Interviewer: What is the target, and where does the binder sit?

Designer: It is a YbaB/EbfC DNA-binding family protein from Actinoplanes. The binder, a nanobody, is modelled against a mostly helical site with a few loop residues. Every structure and outcome here is a computed prediction, with no experimental test behind it.

Interviewer: The target sequence is: MPQDPDDLLIDWQQRVGQQTEASRELSHRMQQVNGSAESPDGDVVVTVDHAGGLSSLTLADEAMRLYPEELAELIMATNRRAQSRLSEEMGELVKGMFGSDSATTSFIAGTYAEQFPASEDDEREGRGR

The starting nanobody is: QVQLVETGGGLVQAGGSLRLSCAASGNSFSLYNMGWYRQAPGKQRELVAAISRKGRTLYADSVQGRFTISRDNAKNAVYLQMNSLTPEDTAVYFCNAIRGPVEFIGSDNDYWGQGTQVTVSS

Co-folded model of the target and the binder:
């Protein structure tokens, strides 16, 4: 729990809590963001957490009628779309907090876009929401 | 998980240079965004520089043009080259690794080093 104040060792819990209020609020808001997508027929639904990790996978009965390779491809495609949606949501969050012109916005939004790129179709059509 | 150790701190005259190194142990270094933070006595910790897993960088305004962050995924290391140092750069410098963007602080998945002291004399 809390370290003895006379301890010469650095208290890592206290170090984390010494960030500015804006940075702490940013971290908290980002942790609440997720991405979600579904396959065209809605048979596969994927949600990813703020780091892009799979947090939920739902398969309708109809999905289970696909051949295994087809189902795997559909799940992977749906996961990529969920991750793309996460990147979009993260970009909107940081723009709202820091403005579109800030270096912080560019870094965070760019970092998410590097990690979770939009598909060519999603990018061109603009309907990846 | 990852453990981080900073080296390269010390005493330097104003106008001088130092290069900080942060060695990571553990798996998956290439999956982390990395950053350098600093904390002067009585002040809050502040971001100095950040580098994404793909090499995108961000610098605090106060160090832009003087400091350079870089990473070497083969050596599991991140570096901070500090040039044109001034007494205002005096602080303990910390290396940080997170799975998300480096502005993402306070996550249970954050990893921090123990820090290395940099002292710039006038």
């Amino acid at each position: 729990m809390p370290q003895d104040p006379d301890d010469l060792l650095i208290d890592w819990q206290q170090r984390v809590g010494q960030q500015t209020e804006a940075s702490r609020e940013l971290s908290h808001r980002m942790q609440q963001v997720n991405g979600s997508a579904e396959s065209p027929d809605g048979d596969v639904v994927v949600t990813v957490d703020h780091a892009g990790g799979l947090s939920s996978l739902t398969l309708a009965d109809e999905a289970m009628r696909l051949y295994p390779e087809e189902l795997a491809e559909l799940i992977m495609a749906t996961n990529r779309r969920a991750q793309s949606r996460l990147s979009e949501e993260m970009g909107e969050l940081v723009k709202g907090m820091f403005g579109s012109d800030s270096a912080t916005t560019s870094f965070i939004a760019g970092t998410y876009a590097e990690q979770f790129p939009a598909s060519e179709d999603d990018e061109r059509e603009g309907r990846g929401r | 998980q990852v453990q981080l150790v900073e080296t390269g701190g010390g005493l330097v005259q104003a106008g001088g240079s130092l290069r900080l190194s942060c060695a990571a142990s553990g798996n998956s270094f290439s999956l982390y965004n990395m950053g350098w933070y600093r904390q002067a006595p009585g002040k809050q910790r502040e971001l100095v520089a950040a580098i994404s897993r793909k090499g995108r960088t961000l610098y605090a305004d106060s160090v832009q043009g003087r400091f350079t962050i870089s990473r070497d995924n083969a050596k599991n290391a991140v570096y901070l080259q500090m040039n044109s140092l001034t007494p205002e750069d005096t602080a303990v410098y910390f290396c940080n690794a997170i799975r998300g963007p480096v502005e993402f602080i306070g996550s249970d998945n954050d990893y921090w080093g123990q820090g290395t002291q940099v002292t710039v004399s006038s």

Numbering runs sequentially along each chain, without an antibody scheme. How do the two meet?

Designer: In the binder's CDR2 loop, Ala50, Ser52, Arg56 and Leu58 gather around target Phe107, while Ser52, Lys54 and Arg56 engage target Glu114. In CDR3, Pro101 rests on target Thr111 and Tyr112, and Ile105 makes a backbone hydrogen bond to target Ser27.

Interviewer: What does V102S do?

Designer: Predicted affinity is higher, and this variant becomes the incumbent, the design that further changes build on. The CDR3 valine has no steady contact, whereas serine grazes target Met30, Ile108 and Tyr112. Such light contacts explain little, though a smaller side chain may help the loop settle.

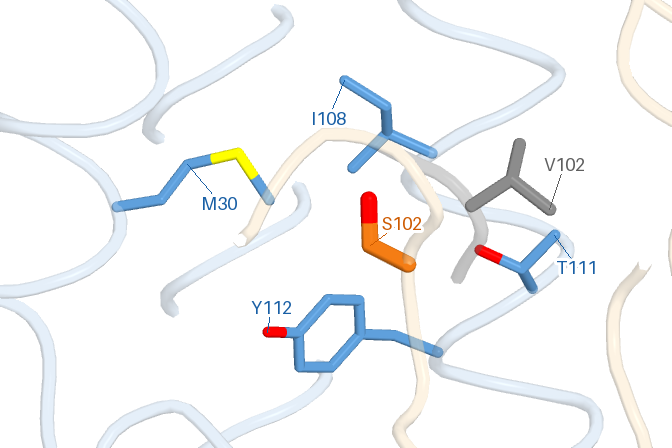
V102S near target Met30, Ile108, Thr111 and Tyr112, with the old side chain gray, the new one orange and target residues blue. In every panel, a dashed line is a polar contact in that particular model; the description keeps to bonds found in a majority of the models.

Interviewer: And N33I, in CDR1?

Designer: That is a predicted loss, so it is not kept. Asparagine only brushes target Gln115, while isoleucine lies against target Phe107 and Thr111. However, the binder shifts, parting its Gln44 from target Thr20 and its Pro101 from target Gln115. Those losses may outweigh the new hydrophobic contact.

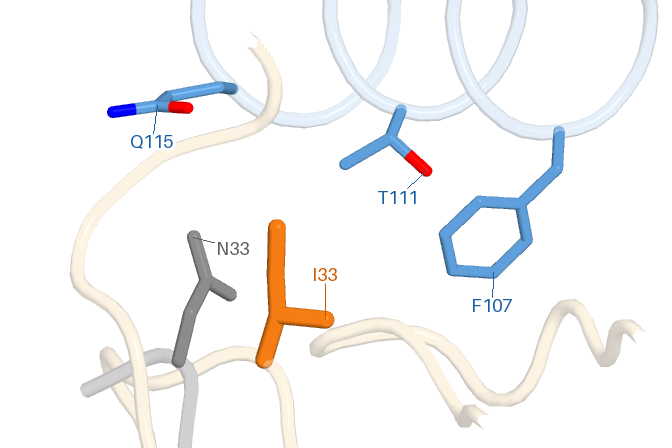
N33I beside target Phe107, Thr111 and Gln115.

Interviewer: How does G100A+S102D+F104G fare?

Designer: It underperforms badly in silico, and the incumbent stands. No reliable binding arrangement emerges. In the incumbent's CDR3, Gly100 and Ser102 make only glancing contacts, but Phe104 nestles against target Leu26, Phe107 and Ile108. Removing that ring from a hydrophobic patch is a plausible cause, though the added methyl group and charge could also matter.

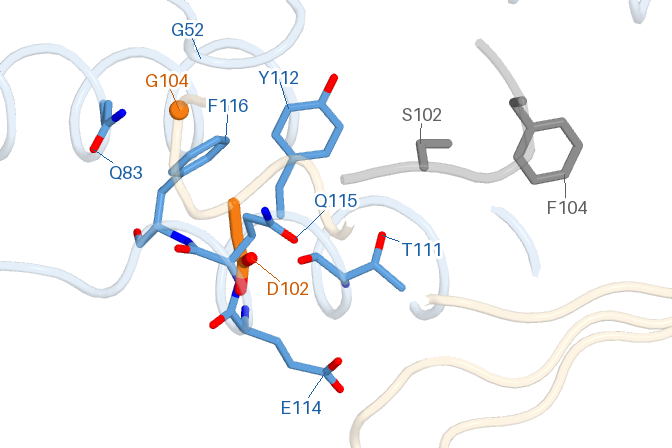
F104G and S102D overlaid on the earlier pose, with target Thr111, Tyr112, Gln115 and Phe116 among the residues drawn.

Interviewer: What about I105V+G106P?

Designer: The pair is predicted to bind more tightly and joins V102S in the incumbent. In CDR3, Val105 keeps isoleucine's contacts with target Met30 and His50 and adds Gln31. Binder Pro106 also sits against that glutamine, which glycine hardly reaches. The pose moves, and framework Gln44 leaves target Thr20. Proline may stiffen the loop while adding contact surface, but neither change can be credited alone.

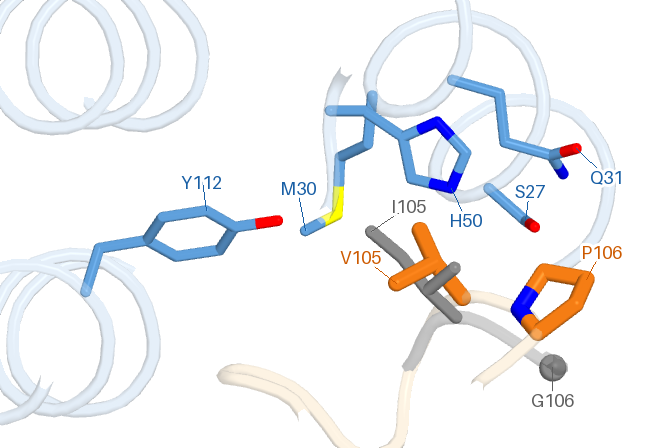
I105V+G106P with target Ser27, Met30, Gln31, His50 and Tyr112.

Interviewer: What happens with L58P+P101S?

Designer: Predicted affinity is far lower, and both changes are dropped. The variant has no dependable pose. In the incumbent, Leu58 covers target Ala103 and Phe107, while Pro101 fits among target Ala51, Tyr112, Gln115 and Phe116 and makes a backbone hydrogen bond to Thr111. Polar serine probably suits that partly aromatic pocket poorly, and proline at 58 could distort CDR2.

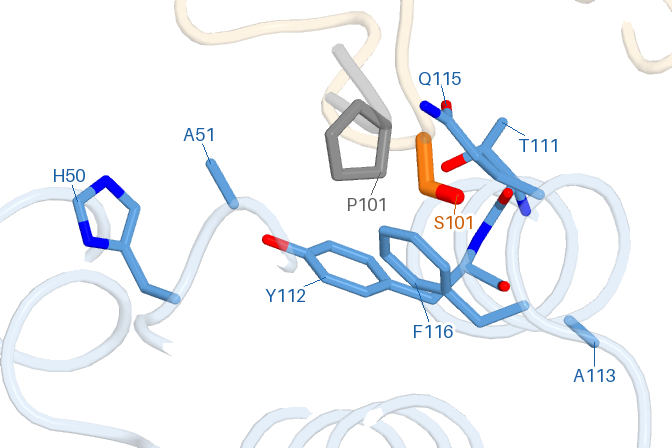
P101S overlaid on the earlier pose, near target Ala51, Thr111, Tyr112, Gln115 and Phe116.

Interviewer: And N33I+D110A?

Designer: It brings a large predicted loss and is set aside. Binder position 33 trades a faint contact with target Gln115 for packing on Thr111, while CDR3 position 110 has no steady contact either way. The binder moves, and its Arg45 gains a hydrogen bond to the backbone of target Val16. Its Pro101 now leans on target Thr111 but loses the backbone bond there and the contact with Ala51. Binder Arg99 also loses its backbone bond to target Gln115.

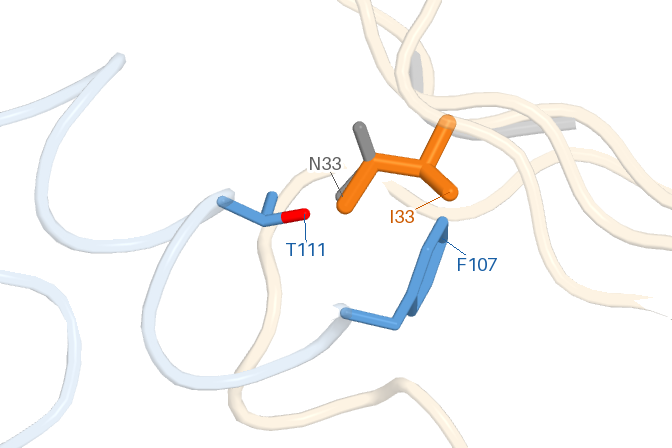
N33I near target Phe107 and Thr111, with the old binder overlaid on the new pose.

Interviewer: What does N33I do alone on this incumbent?

Designer: It is predicted to bind much more weakly, so the incumbent stays, and D110A is not needed for such a loss. Binder Ile33 reaches target Phe107 and Thr111 instead of skimming Gln115. The pose shifts, and although binder Ser102 gains target His50, binder Arg99 and Pro101 lose the same contacts as in the previous variant. The cost seems to come from unseating CDR3 in this sequence background.

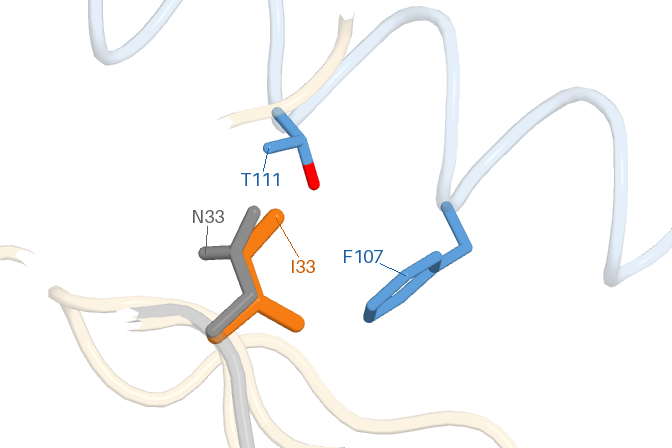
N33I with target Phe107 and Thr111, the old binder superimposed on the new pose.

Interviewer: How about S102Y?

Designer: It is predicted to destabilize the complex greatly, so serine remains. Serine lightly touches target Met30, Ile108, Thr111 and Tyr112, whereas tyrosine settles on Ile108 alone. Binder Val105 gains target Ser23, but binder Pro101 leaves target Ala51 and Phe116, and binder Arg99 loses its bond to target Gln115. The ring is probably too bulky to fit without displacing the loop.

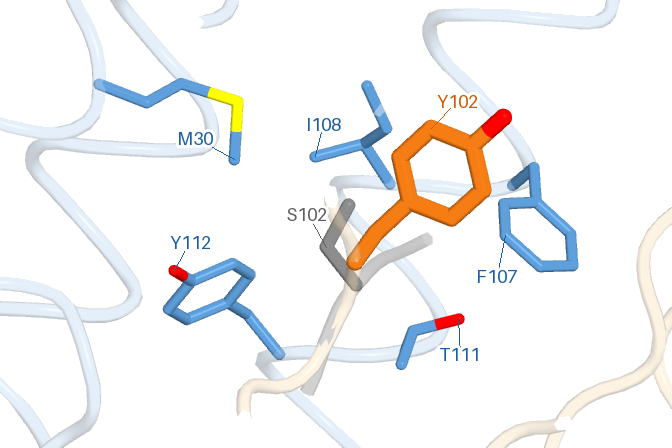
S102Y among target Met30, Phe107, Ile108, Thr111 and Tyr112.

Interviewer: What comes of R56T+L58E+F104Y?

Designer: A large predicted loss, which leaves the incumbent in place. The variant cannot be positioned with confidence. Binder Arg56 ordinarily lies along target Phe107 and Gly110 and forms a salt bridge with Glu114, which threonine cannot do. Glutamate at 58 puts charge where leucine meets target Ala103 and Phe107, and tyrosine at 104 adds a hydroxyl near target Leu26 and Ile108. Any of these could contribute.

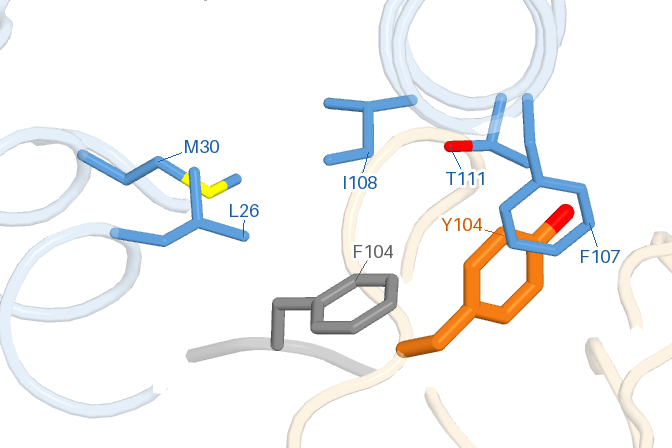
F104Y overlaid on the earlier pose, beside target Leu26, Met30, Phe107, Ile108 and Thr111.

Interviewer: And S52H+K54N, in CDR2?

Designer: This variant underperforms by a wide margin in silico and is discarded. It finds no convincing pose. In the incumbent, Ser52 hydrogen-bonds to target Glu114 and Lys54 rests against it. Histidine may crowd that glutamate, while asparagine removes a nearby positive charge.

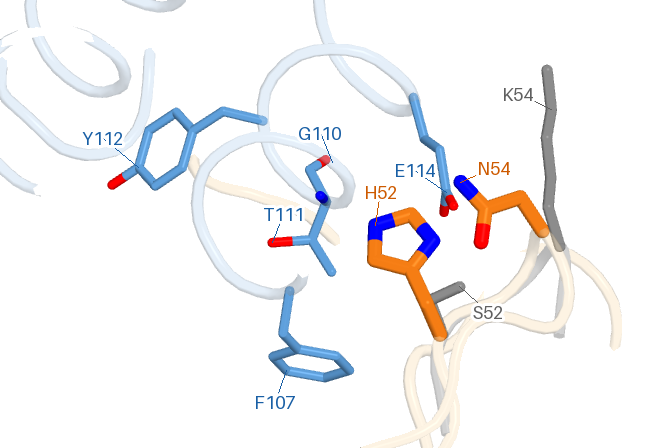
S52H+K54N overlaid on the earlier pose, near target Phe107, Gly110, Thr111 and Glu114.

Interviewer: What does R56K+L58A give?

Designer: Predicted affinity is much lower, so neither change carries forward. Again the placement is uncertain. Lysine keeps the charge facing target Glu114 but lacks arginine's flat guanidinium group, and alanine has less reach than leucine toward target Ala103 and Phe107. Both changes could thin the cover over that ring, so preserving charge appears insufficient.

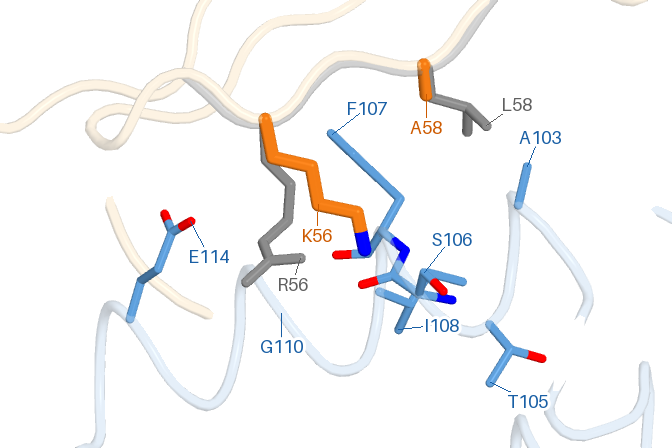
R56K+L58A overlaid on the earlier pose, with target Ala103, Phe107, Gly110 and Glu114.

Interviewer: What about V105A?

Designer: Predicted affinity is essentially unchanged, and the incumbent keeps valine. Alanine holds on to target Met30, gives up packing with Gln31 and His50, and gains a backbone hydrogen bond to Arg15. Binder Pro106 adds a backbone bond to target His50. The new bonds may offset the lost packing.

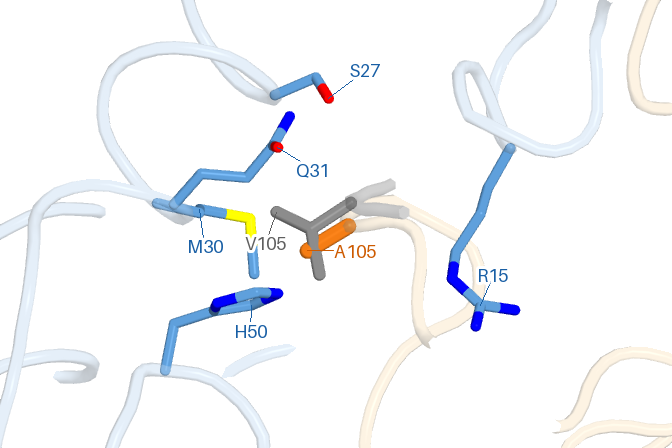
V105A with target Arg15, Ser27, Met30, Gln31 and His50.

Interviewer: How does K54R+G100I+S102D compare?

Designer: It is predicted to bind far more weakly, and the incumbent holds. Binder Arg54 meets target Glu114 as lysine does. Where the old CDR3 residues make only light contact, Ile100 presses on target Ala51, and binder Asp102 meets target Met30 and hydrogen-bonds to His50. The pose shifts, and target Gln115 bonds to binder Asn33 instead of Arg53. Binder Pro101 loses target Ala51 and swaps its bond to Thr111 for packing. The larger neighbours may be pushing the proline out of place.

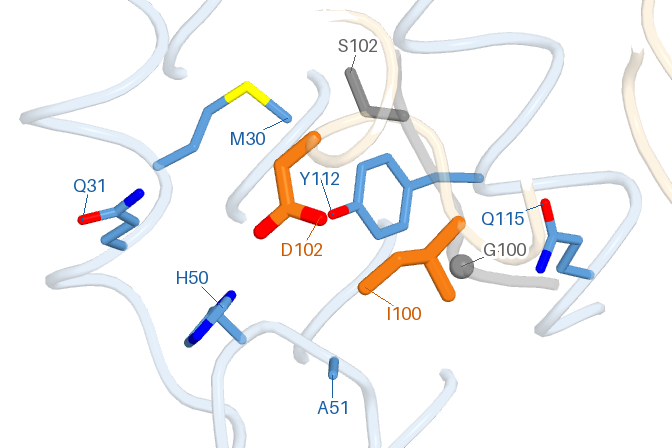
S102D and G100I near target Met30, His50, Ala51, Tyr112 and Gln115.

Interviewer: And N33S+R53E+S102Q?

Designer: The predicted loss is large, and the variant is dropped. There is no trustworthy pose to inspect. The incumbent's Asn33 and Ser102 make slight contacts, while its CDR2 Arg53 lies against target Gln115 and hydrogen-bonds to it. Glutamate there could be repelled by neighbouring target Glu114, and glutamine may crowd binder position 102, but the effects cannot be separated.

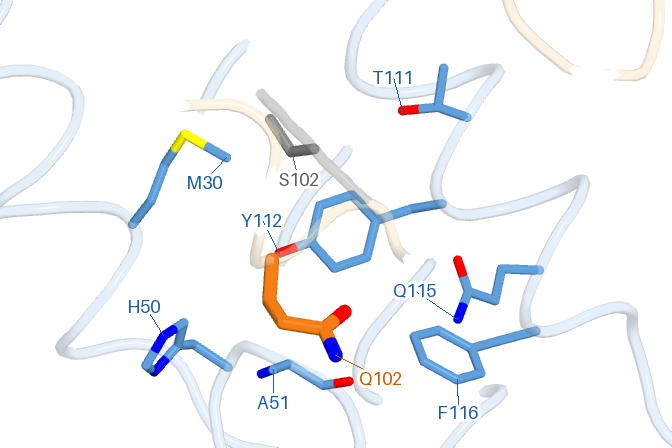
S102Q overlaid on the earlier pose, near target Met30, His50, Thr111 and Tyr112.

Interviewer: What happens with N33I+I98V+E103I?

Designer: It outperforms the incumbent in silico and replaces it. Binder Ile33 rests on target Thr111 in place of asparagine's brush with Gln115. In CDR3, Ile103 reaches target Phe107, where glutamate has no steady contact, and position 98 has none before or after. Binder Gln44 gains target Gln18, and binder Arg53 adds a backbone bond to target Glu114, though binder Arg99 loses its bond to target Gln115.

Unlike in the other N33I variants, binder Pro101 keeps its contacts. The companion changes may let Ile33 fit without disturbing CDR3, and isoleucine suits an aromatic neighbour better than glutamate does, but no single change earns the credit.

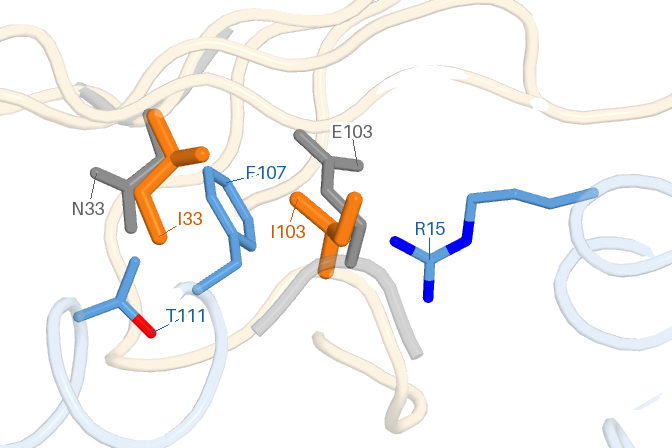
E103I and N33I with target Arg15, Phe107 and Thr111.

Interviewer: Which design is best overall?

Designer: That one, carrying N33I+I98V+S102 from V102S alongside E103I+I105V+G106P. Its predicted affinity is far higher than the starting design's, and its interface is modelled with confidence.

Its sequence is: QVQLVETGGGLVQAGGSLRLSCAASGNSFSLYIMGWYRQAPGKQRELVAAISRKGRTLYADSVQGRFTISRDNAKNAVYLQMNSLTPEDTAVYFCNAVRGPSIFVPSDNDYWGQGTQVTVSS

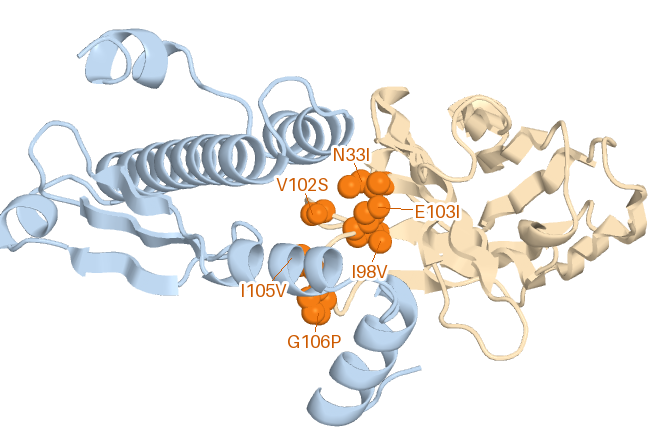
The whole final complex, with the target pale blue, the binder pale orange and side chains that differ from the start as orange spheres.

Interviewer: So what does this target want from a binder?

Designer: The predictions favor nonpolar cover for target Phe107, supplied by binder Ala50, Leu58 and Ile103. Around target Glu114 and Gln115, they favor a small hydrogen-bonding residue at binder position 52 and long, basic side chains at 53, 54 and 56.

In CDR3, they favor Pro101 seated among target Ala51, Tyr112, Gln115 and Phe116, with small neighbours at binder positions 100 and 102. An aromatic Phe104 on the binder suits target Leu26 and Ile108. Compact nonpolar residues at binder positions 105 and 106 suit target Met30 and Gln31, with valine and alanine about equal at 105.

They disfavor bulk beside binder Pro101, as well as combinations that strip away hydrophobic contacts or bring acidic residues into CDR2. Isoleucine at binder position 33 depends on its context. New packing tends to bring a predicted gain only when the central contacts stay in place.